# Tuning a helical minibinder against a bacterial peptidase domain

The binder covered a patch on a bacterial peptidase M15A C-terminal domain-containing protein. The patch combined the target's N-terminal loop, with its exposed side chains and backbone groups, and a neighboring helical surface of alanines, glutamines and a methionine.

Target sequence: MSNMYLSPHFRLSEFTRSATAERLQINNQPDAAHLQNLMQLAQSLEEVRALFNVPLLVSSGYRSAALNQAVGGVATSDHAQGLAADFTVQGQSVQEVCQAIERSGIRFDQLIFEQGVTDWVHLGIGSRMRQQVLSWRRGVGYVPGIRKIETGGV

Starting binder, 65 residues: MVQIKDVRNEEDFAEVFDFLFRWYRTVAAHIRREEPGRYPELLEEVTAAFILVNDALEARYERAQ

Modelled complex:
Amino acid sequence: MSNMYLSPHFRLSEFTRSATAERLQINNQPDAAHLQNLMQLAQSLEEVRALFNVPLLVSSGYRSAALNQAVGGVATSDHAQGLAADFTVQGQSVQEVCQAIERSGIRFDQLIFEQGVTDWVHLGIGSRMRQQVLSWRRGVGYVPGIRKIETGGV
Amino acid sequence: MVQIKDVRNEEDFAEVFDFLFRWYRTVAAHIRREEPGRYPELLEEVTAAFILVNDALEARYERAQ
């Protein structure tokens, strides 16, 4: 599969590249149904990009069933269907990006402020289209809304 | 509408791409509605056609840069 444009500013490789897939020699190319989903996802990311008018940096997009299993993802992950992306926006804090998306009217299923070793945005367009807004932190789990999650005092 | 042979810049590229994507979505939706039992195989054929046209659009755009 060539590195085709999925939308005016997003190419297929931005959603399929994976150091894990390369290391483990896992094929991470979408079929036609997942490609159709990825093109729809790219349209949603075009709306996000338009809020900031600078490139988005996608760190994870499509994960084939094999890749999803290898990284410990749940079988029902939107990433496994080409319906979610993890990304940052150049020059913007992840919290500010999440807040802007929340206030923008952009349609989504889930928007998650993910707080790990580094932070990222998770945007999912699964069919429920819940407009669900969460924050997540390792060791704590999910809480509603966009906010920094503090670890408990130990 | 700008034709592929006349694409020169990002605005032209986006205009043609959006038209092609709307065409692709419309055809896929029609197949899903009218031939659901054949949707997987027909979607593959329509997707292959879309990829060929997308590649031609990209080639024209890149030459213009």

The binder's first helix laid Phe13, Ala14 and Phe17 against the target's Tyr5 to Pro8 segment, and Phe21 and Tyr24 against target Met39. Its second helix ran from target Ala32 past Met4 to Arg11.

All structures and binding effects here were computed, and only experiments could confirm them. Each mutant was built from and compared with the best design so far, called the parent. Changes are always to binder residues.

## Aspartate 18 to asparagine, phenylalanine 21 to isoleucine, isoleucine 51 to leucine

This mutant was predicted to weaken binding greatly. In the parent, Phe21 lay against target Met39 and Gln43, Ile51 met target Met4, and Asp18 was peripheral. Losing the ring's reach may have mattered, but no reliable binding arrangement emerged to show it.

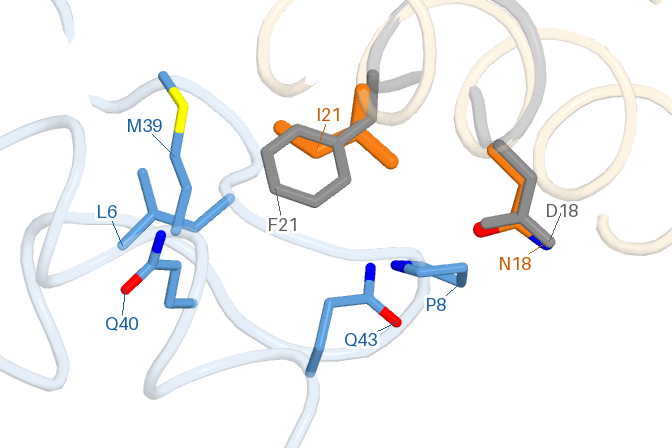
Binder Ile21 and Asn18 near target Pro8, Met39 and Gln43, with old side chains gray, new ones orange and target residues blue. These views use one predicted model apiece and draw its polar contacts as dashes; some don't hold up in repeat predictions, and the text doesn't count them.

## Phenylalanine 17 to tyrosine, phenylalanine 21 to histidine, leucine 43 to methionine

These changes were computed to be highly unfavorable, and the mutant's placement was uncertain. Phe17 had covered target Tyr5 through Pro8, and Leu43 target Ala32 and Ala33. Both new rings were more polar, perhaps a cost where their polar groups lacked partners.

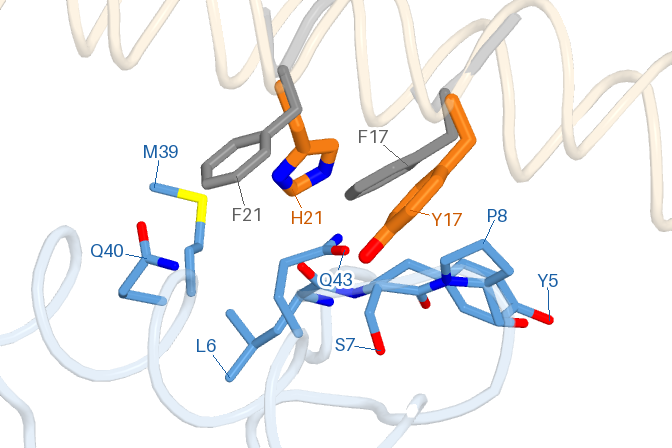
Tyr17 and His21 near target Pro8 and Met39, with the mutant overlaid on the parent's pose.

## Phenylalanine 17 to isoleucine, phenylalanine 21 to tyrosine

The pair was predicted to weaken binding sharply, leaving no dependable pose. Isoleucine plausibly could not span the four target loop residues that Phe17 had covered. Tyrosine retained a ring at position 21, and its own effect could not be separated.

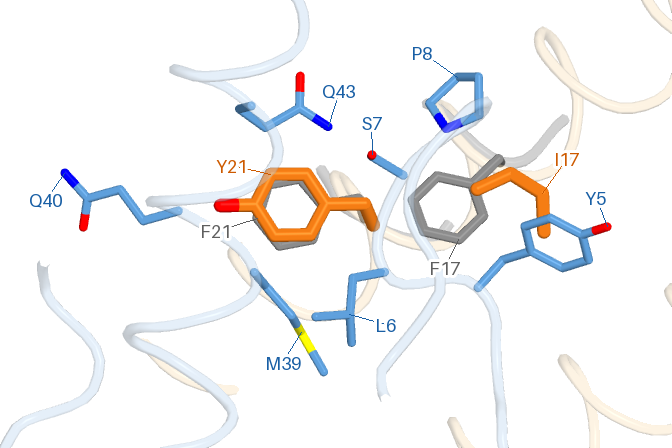
Ile17 and Tyr21 beside target Tyr5 through Pro8, Met39 and Gln43.

## Phenylalanine 17 to asparagine, aspartate 18 to glutamate, glutamate 58 to isoleucine

The computed effect was strongly unfavorable. Small, polar asparagine replaced a broad packing surface, while isoleucine could not keep Glu58's salt bridge to target Arg11. With the complex poorly defined, neither could be singled out.

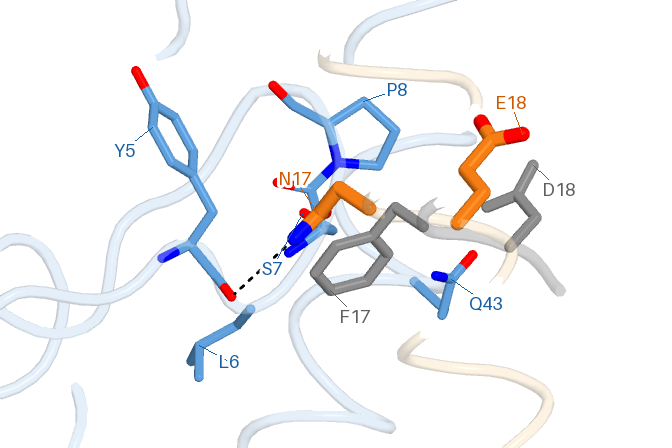
Asn17 and Glu18 near target Leu6, Pro8 and Gln43.

## Aspartate 18 to isoleucine, leucine 43 to phenylalanine, glutamate 58 to glutamine

This combination was predicted to weaken binding, and its contacts could not be established. Glutamine removed the charge facing target Arg11, and phenylalanine may have been too bulky against target Ala32 and Ala33.

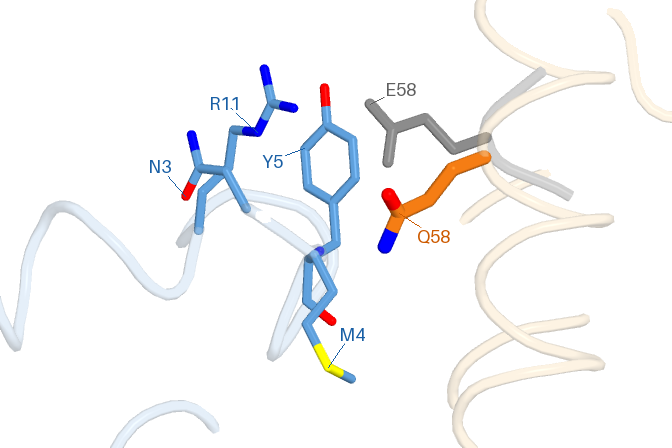
Binder Gln58 near target Tyr5 and Arg11.

## Phenylalanine 21 to leucine, arginine 25 to tyrosine, phenylalanine 50 to leucine

Binding was predicted to weaken substantially, with no trustworthy pose. Arg25 had only grazed target Gln40, but both phenylalanines had contacted target Met39. Aromatic rings pack well against methionine's polarizable sulfur, and two leucines may have been poor substitutes.

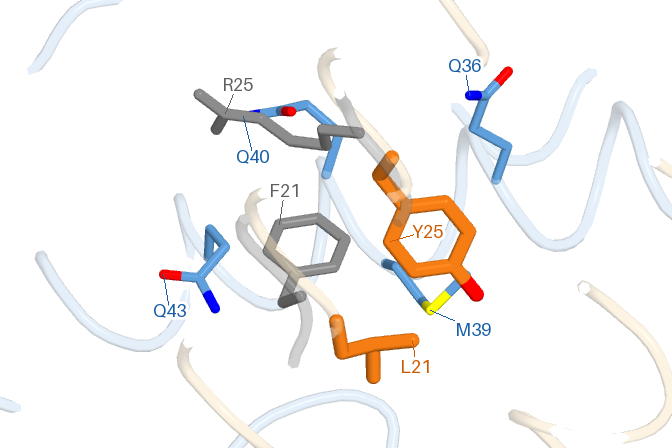
Leu21 and Tyr25 near target Met39 and Gln40, superimposed on the parent's pose.

## Alanine 14 to leucine, phenylalanine 17 to leucine, phenylalanine 50 to isoleucine

The mutant was computed to be unfavorable and could not be placed reliably. It added bulk where Ala14 had met target Pro8 and removed rings from the target's loop and Met39. Hydrophobic character alone appeared insufficient.

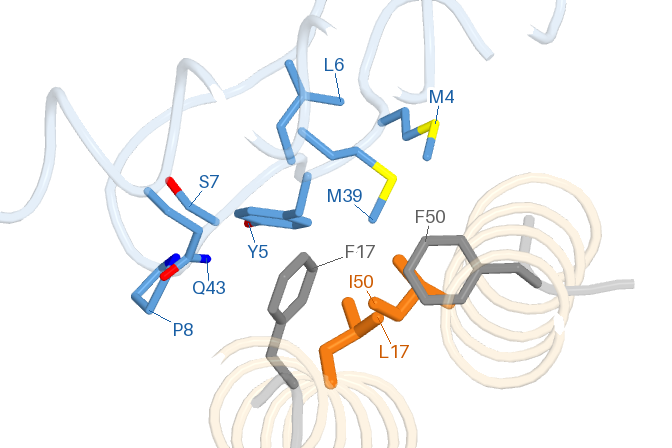
Leu17 and Ile50 near target Met4, Pro8 and Met39.

## Tyrosine 39 to isoleucine, glutamate 58 to proline

These two changes were predicted to weaken binding. Binder Tyr39 had hydrogen-bonded to target Gln36, which isoleucine's side chain cannot do. Proline removed a salt-bridging group and could have distorted the second helix, although the model was too uncertain to tell.

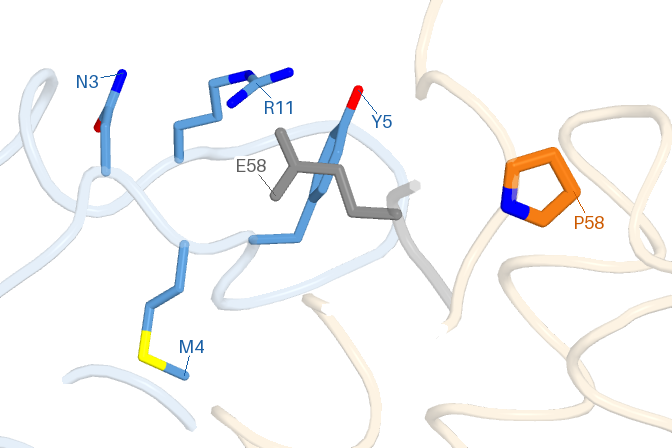
Pro58 near target Tyr5 and Arg11, shown on the parent's pose.

## Glutamate 10 to glutamine, phenylalanine 13 to valine, leucine 43 to tryptophan

The trio was computed to be very unfavorable, without a credible pose. Glu10 had hydrogen-bonded to target His9, and Phe13 had covered target Tyr5 and Pro8. Valine offered less surface, while tryptophan may have crowded the target's alanines.

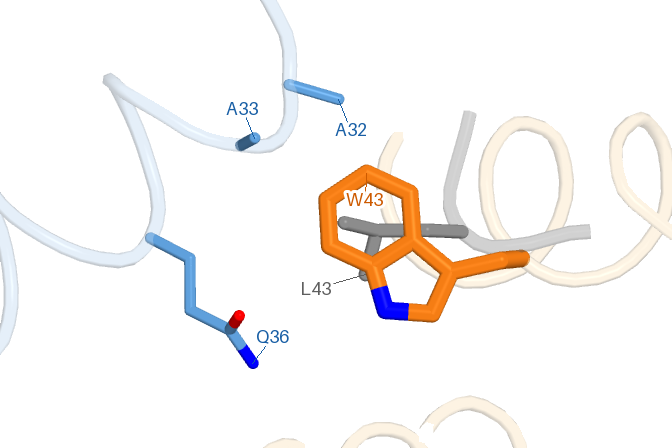
Trp43 near target Ala32, Ala33 and Gln36, with the mutant aligned to the parent's pose.

## Aspartate 18 to arginine, isoleucine 51 to valine, glutamate 58 to threonine

This mutant was predicted to strengthen binding and became the parent. Thr58 gave up the salt bridge to target Arg11, but packed against target Met4 and Tyr5 and hydrogen-bonded to the Tyr5 backbone. A short hydroxyl-bearing side chain thus seemed suited to the exposed loop. Val51 still met target Met4, Arg18 made no persistent contact, and Phe17 shifted toward target Met39. The gain belonged to the three changes together.

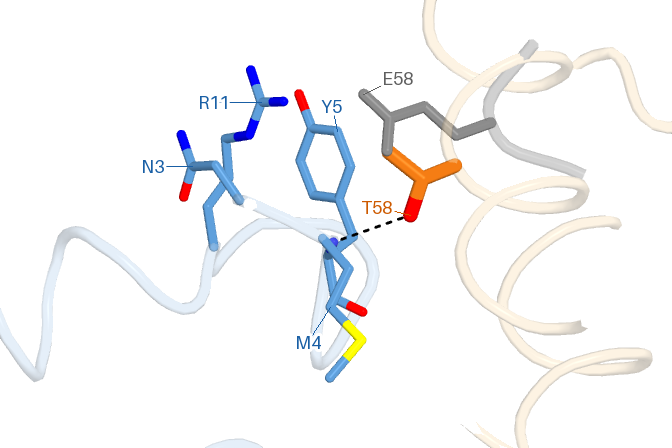
Binder Thr58 beside target Met4, Tyr5 and Arg11.

## Phenylalanine 21 to serine, histidine 30 to phenylalanine, threonine 58 to leucine

A large weakening of binding was predicted, and the pose became unreliable. Serine removed the ring from target Met39, and leucine lacked Thr58's hydroxyl for the target backbone. His30 had made no lasting contact.

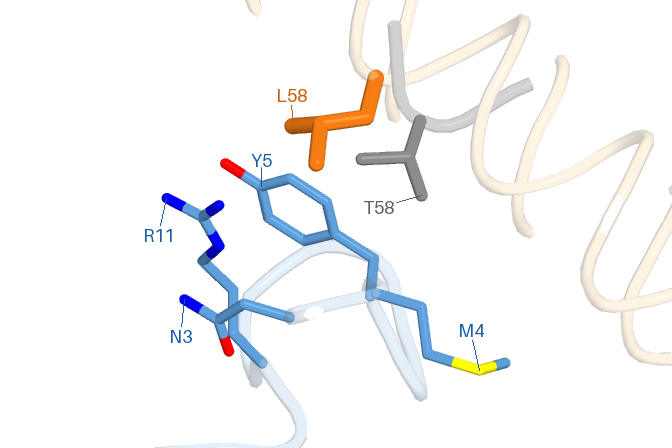
Binder Leu58 near target Met4 and Tyr5.

## Tyrosine 24 to phenylalanine, phenylalanine 50 to tyrosine, valine 51 to tyrosine

These changes were computed to be markedly unfavorable. Tyr24 and Phe50 had both touched target Met39, and Val51 target Met4. A large ring replacing valine may have overfilled that spot, though no dependable structure supported this inference.

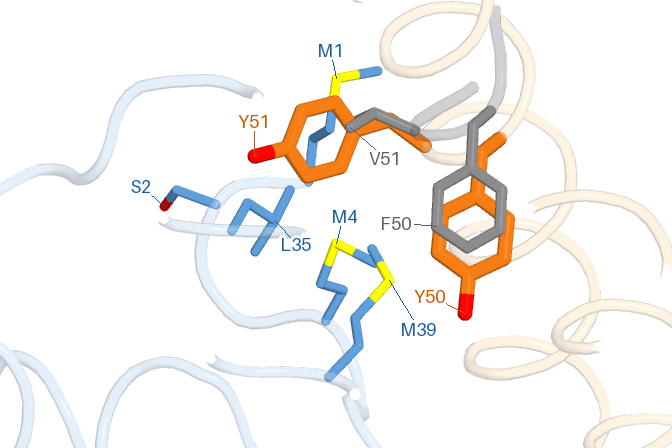
Tyr50 and Tyr51 near target Met4, Leu35 and Met39.

## Phenylalanine 17 to tryptophan, phenylalanine 21 to tyrosine

The pair was predicted to strengthen binding and was carried forward. The parent's Phe17 had touched target Leu6 and Met39. Trp17 instead covered target Tyr5 through Pro8 and Gln43, and hydrogen-bonded to the Tyr5 backbone. Tyr21 kept target Met39 and added Gln43.

Tryptophan's indole offers both a broad face and a hydrogen-bond donor, a plausible match for this loop. Tyr21 had also accompanied Ile17 in an unfavorable mutant, suggesting that position 17 mattered, although the parents differed and neither change was tested alone.

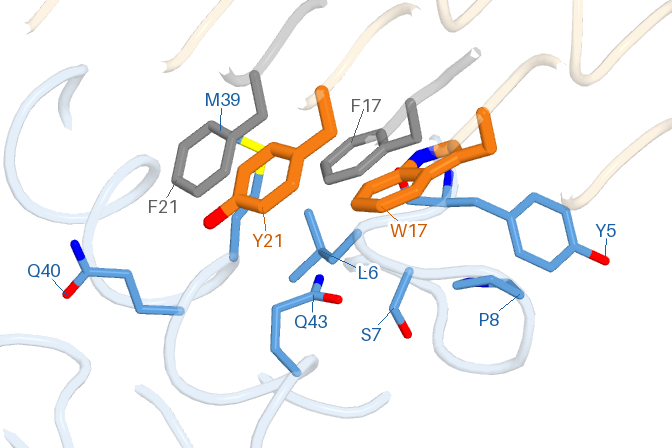
Trp17 and Tyr21 against target Tyr5 through Pro8, Met39 and Gln43.

## Tyrosine 24 to glutamine, leucine 43 to isoleucine, asparagine 54 to methionine

This mutant was computed to be strongly unfavorable. Gln24 traded packing on target Met39 for a hydrogen bond to target Gln36, while binder Tyr39 lost its bond to that glutamine. Ile43 kept target Gln36 but lost Ala32. Met54 merely brushed the target loop, forfeiting Asn54's bond to the Tyr5 backbone, and Trp17's bond moved to the target Leu6 backbone. The new contacts apparently did not repay these losses.

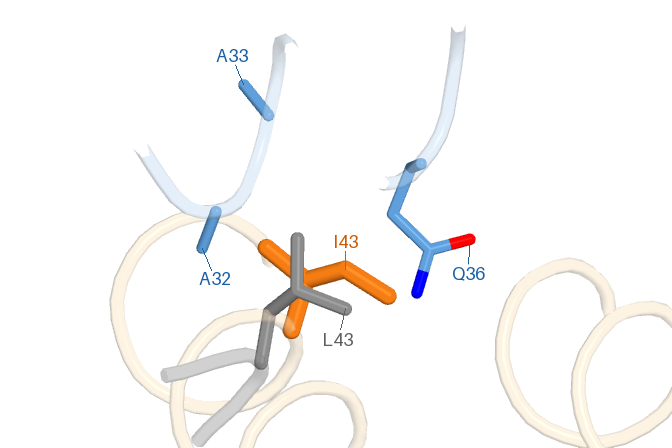
Binder Ile43 near target Ala32, Ala33 and Gln36.

## Alanine 14 to leucine, phenylalanine 50 to leucine, asparagine 54 to histidine

Binding was predicted to weaken severely, and no clear pose remained. Leu14 added bulk by target Pro8, and Leu50 removed the ring contacting target Met4 and Met39. Histidine can form hydrogen bonds, but may not have matched asparagine's geometry at the target backbone.

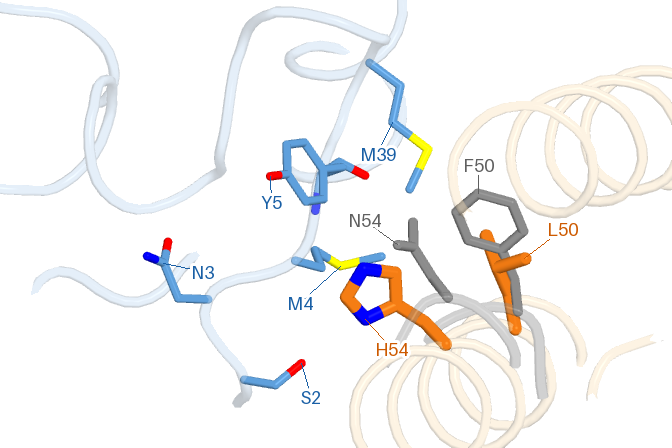
His54 and Leu50 near target Met4, Tyr5 and Met39.

## Phenylalanine 13 to lysine, arginine 32 to glutamine, phenylalanine 50 to glutamate

The computed result was highly unfavorable, with the binder's position unresolved. Arg32 had scarcely reached target Gln36. The other changes put charges where rings had packed on target Tyr5, Pro8 and both interface methionines, which probably made burial costly.

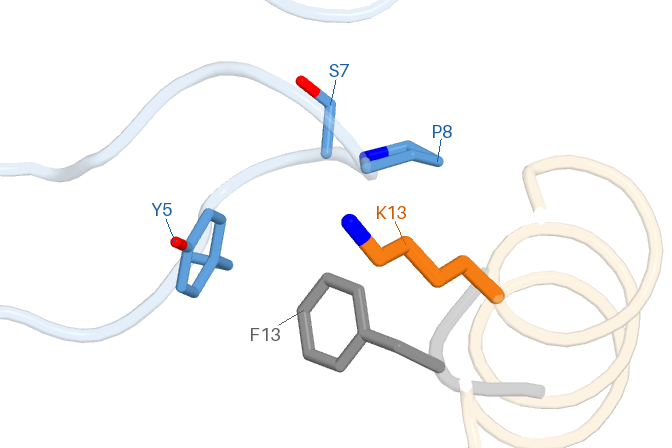
Lys13 near target Tyr5, Ser7 and Pro8, placed on the parent's pose.

## Tryptophan 17 to phenylalanine, valine 51 to tryptophan, glutamate 62 to alanine

These changes were predicted to weaken binding greatly. They removed the indole donor to target Tyr5 and the acid paired with target Arg11, and added bulk beside target Met4. No reliable pose emerged, and since earlier parents had carried Phe17, that reversion was unlikely to explain everything.

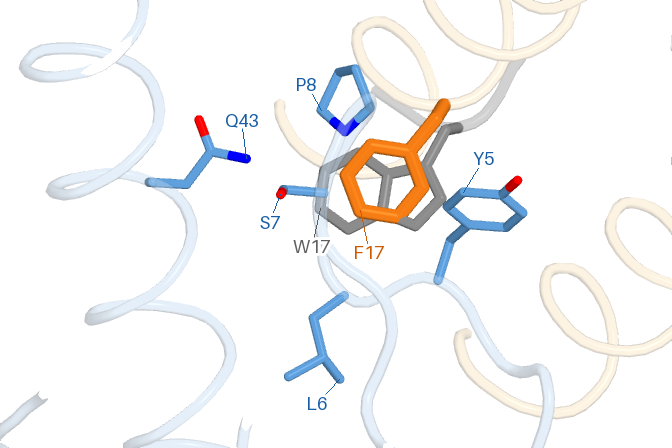
Binder Phe17 near target Tyr5 through Pro8.

## Glutamate 11 to alanine, aspartate 55 to glutamate, glutamate 62 to aspartate

The mutant was computed to be favorable and replaced the parent. Asp55 had hydrogen-bonded to target Ser2; the longer Glu55 kept that bond, added one to the Ser2 backbone and packed against target Ser2 and Met4. Asp62 preserved the salt bridge to target Arg11, and binder position 11 made no stable contact either way.

Elsewhere, Thr58 recovered its contacts with target Met4 and the Tyr5 backbone, while Trp17 lost target Gln43 and Phe50 lost target Met4. Glutamate's extra reach was a plausible contributor, but was not isolated.

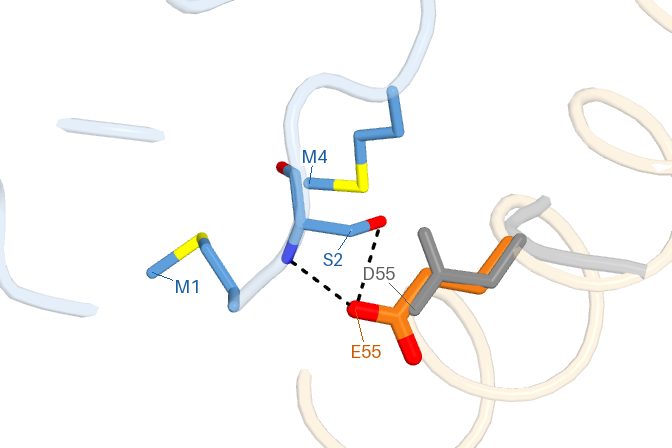
Binder Glu55 beside target Met1, Ser2 and Met4.

## The resulting design and the target's preferences

That mutant was the best overall, predicted to bind far more strongly than the starting design through a confidently modelled interface. It carried Ala11, Trp17, Arg18, Tyr21, Val51, Glu55, Thr58 and Asp62.

Final binder: MVQIKDVRNEADFAEVWRFLYRWYRTVAAHIRREEPGRYPELLEEVTAAFVLVNEALTARYDRAQ

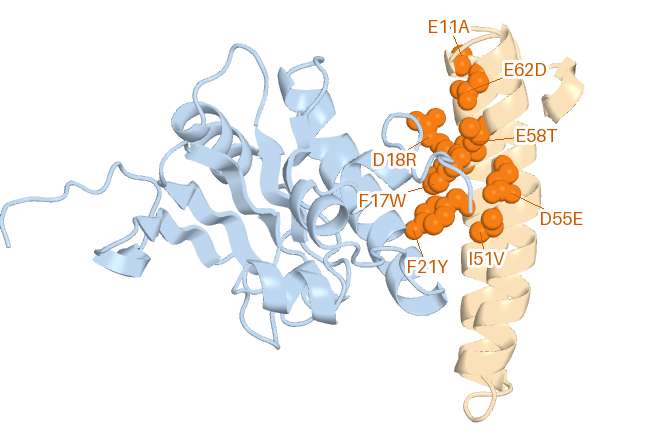
The final complex, with the target pale blue, the binder pale orange and side chains differing from the start as orange spheres.

Because changes always came in groups, individual preferences remained inferences. The predictions favored hydrogen bonds to the target's Tyr5 backbone from binder Trp17, Asn54 and Thr58. They favored aromatic rings at binder positions 13 and 17 over target Pro8, and at 21, 24 and 50 around target Met39. Modest nonpolar side chains suited positions 14, 43 and 51. At the edges, acids at binder positions 10, 55 and 62 met target His9, Ser2 and Arg11, and binder Tyr39 bonded to target Gln36.

The predictions argued against replacing those rings with aliphatic or charged side chains, adding bulk at positions 14, 43 or 51, and putting nonpolar residues at 54 or 58, where the target's loop offered its backbone for hydrogen bonding.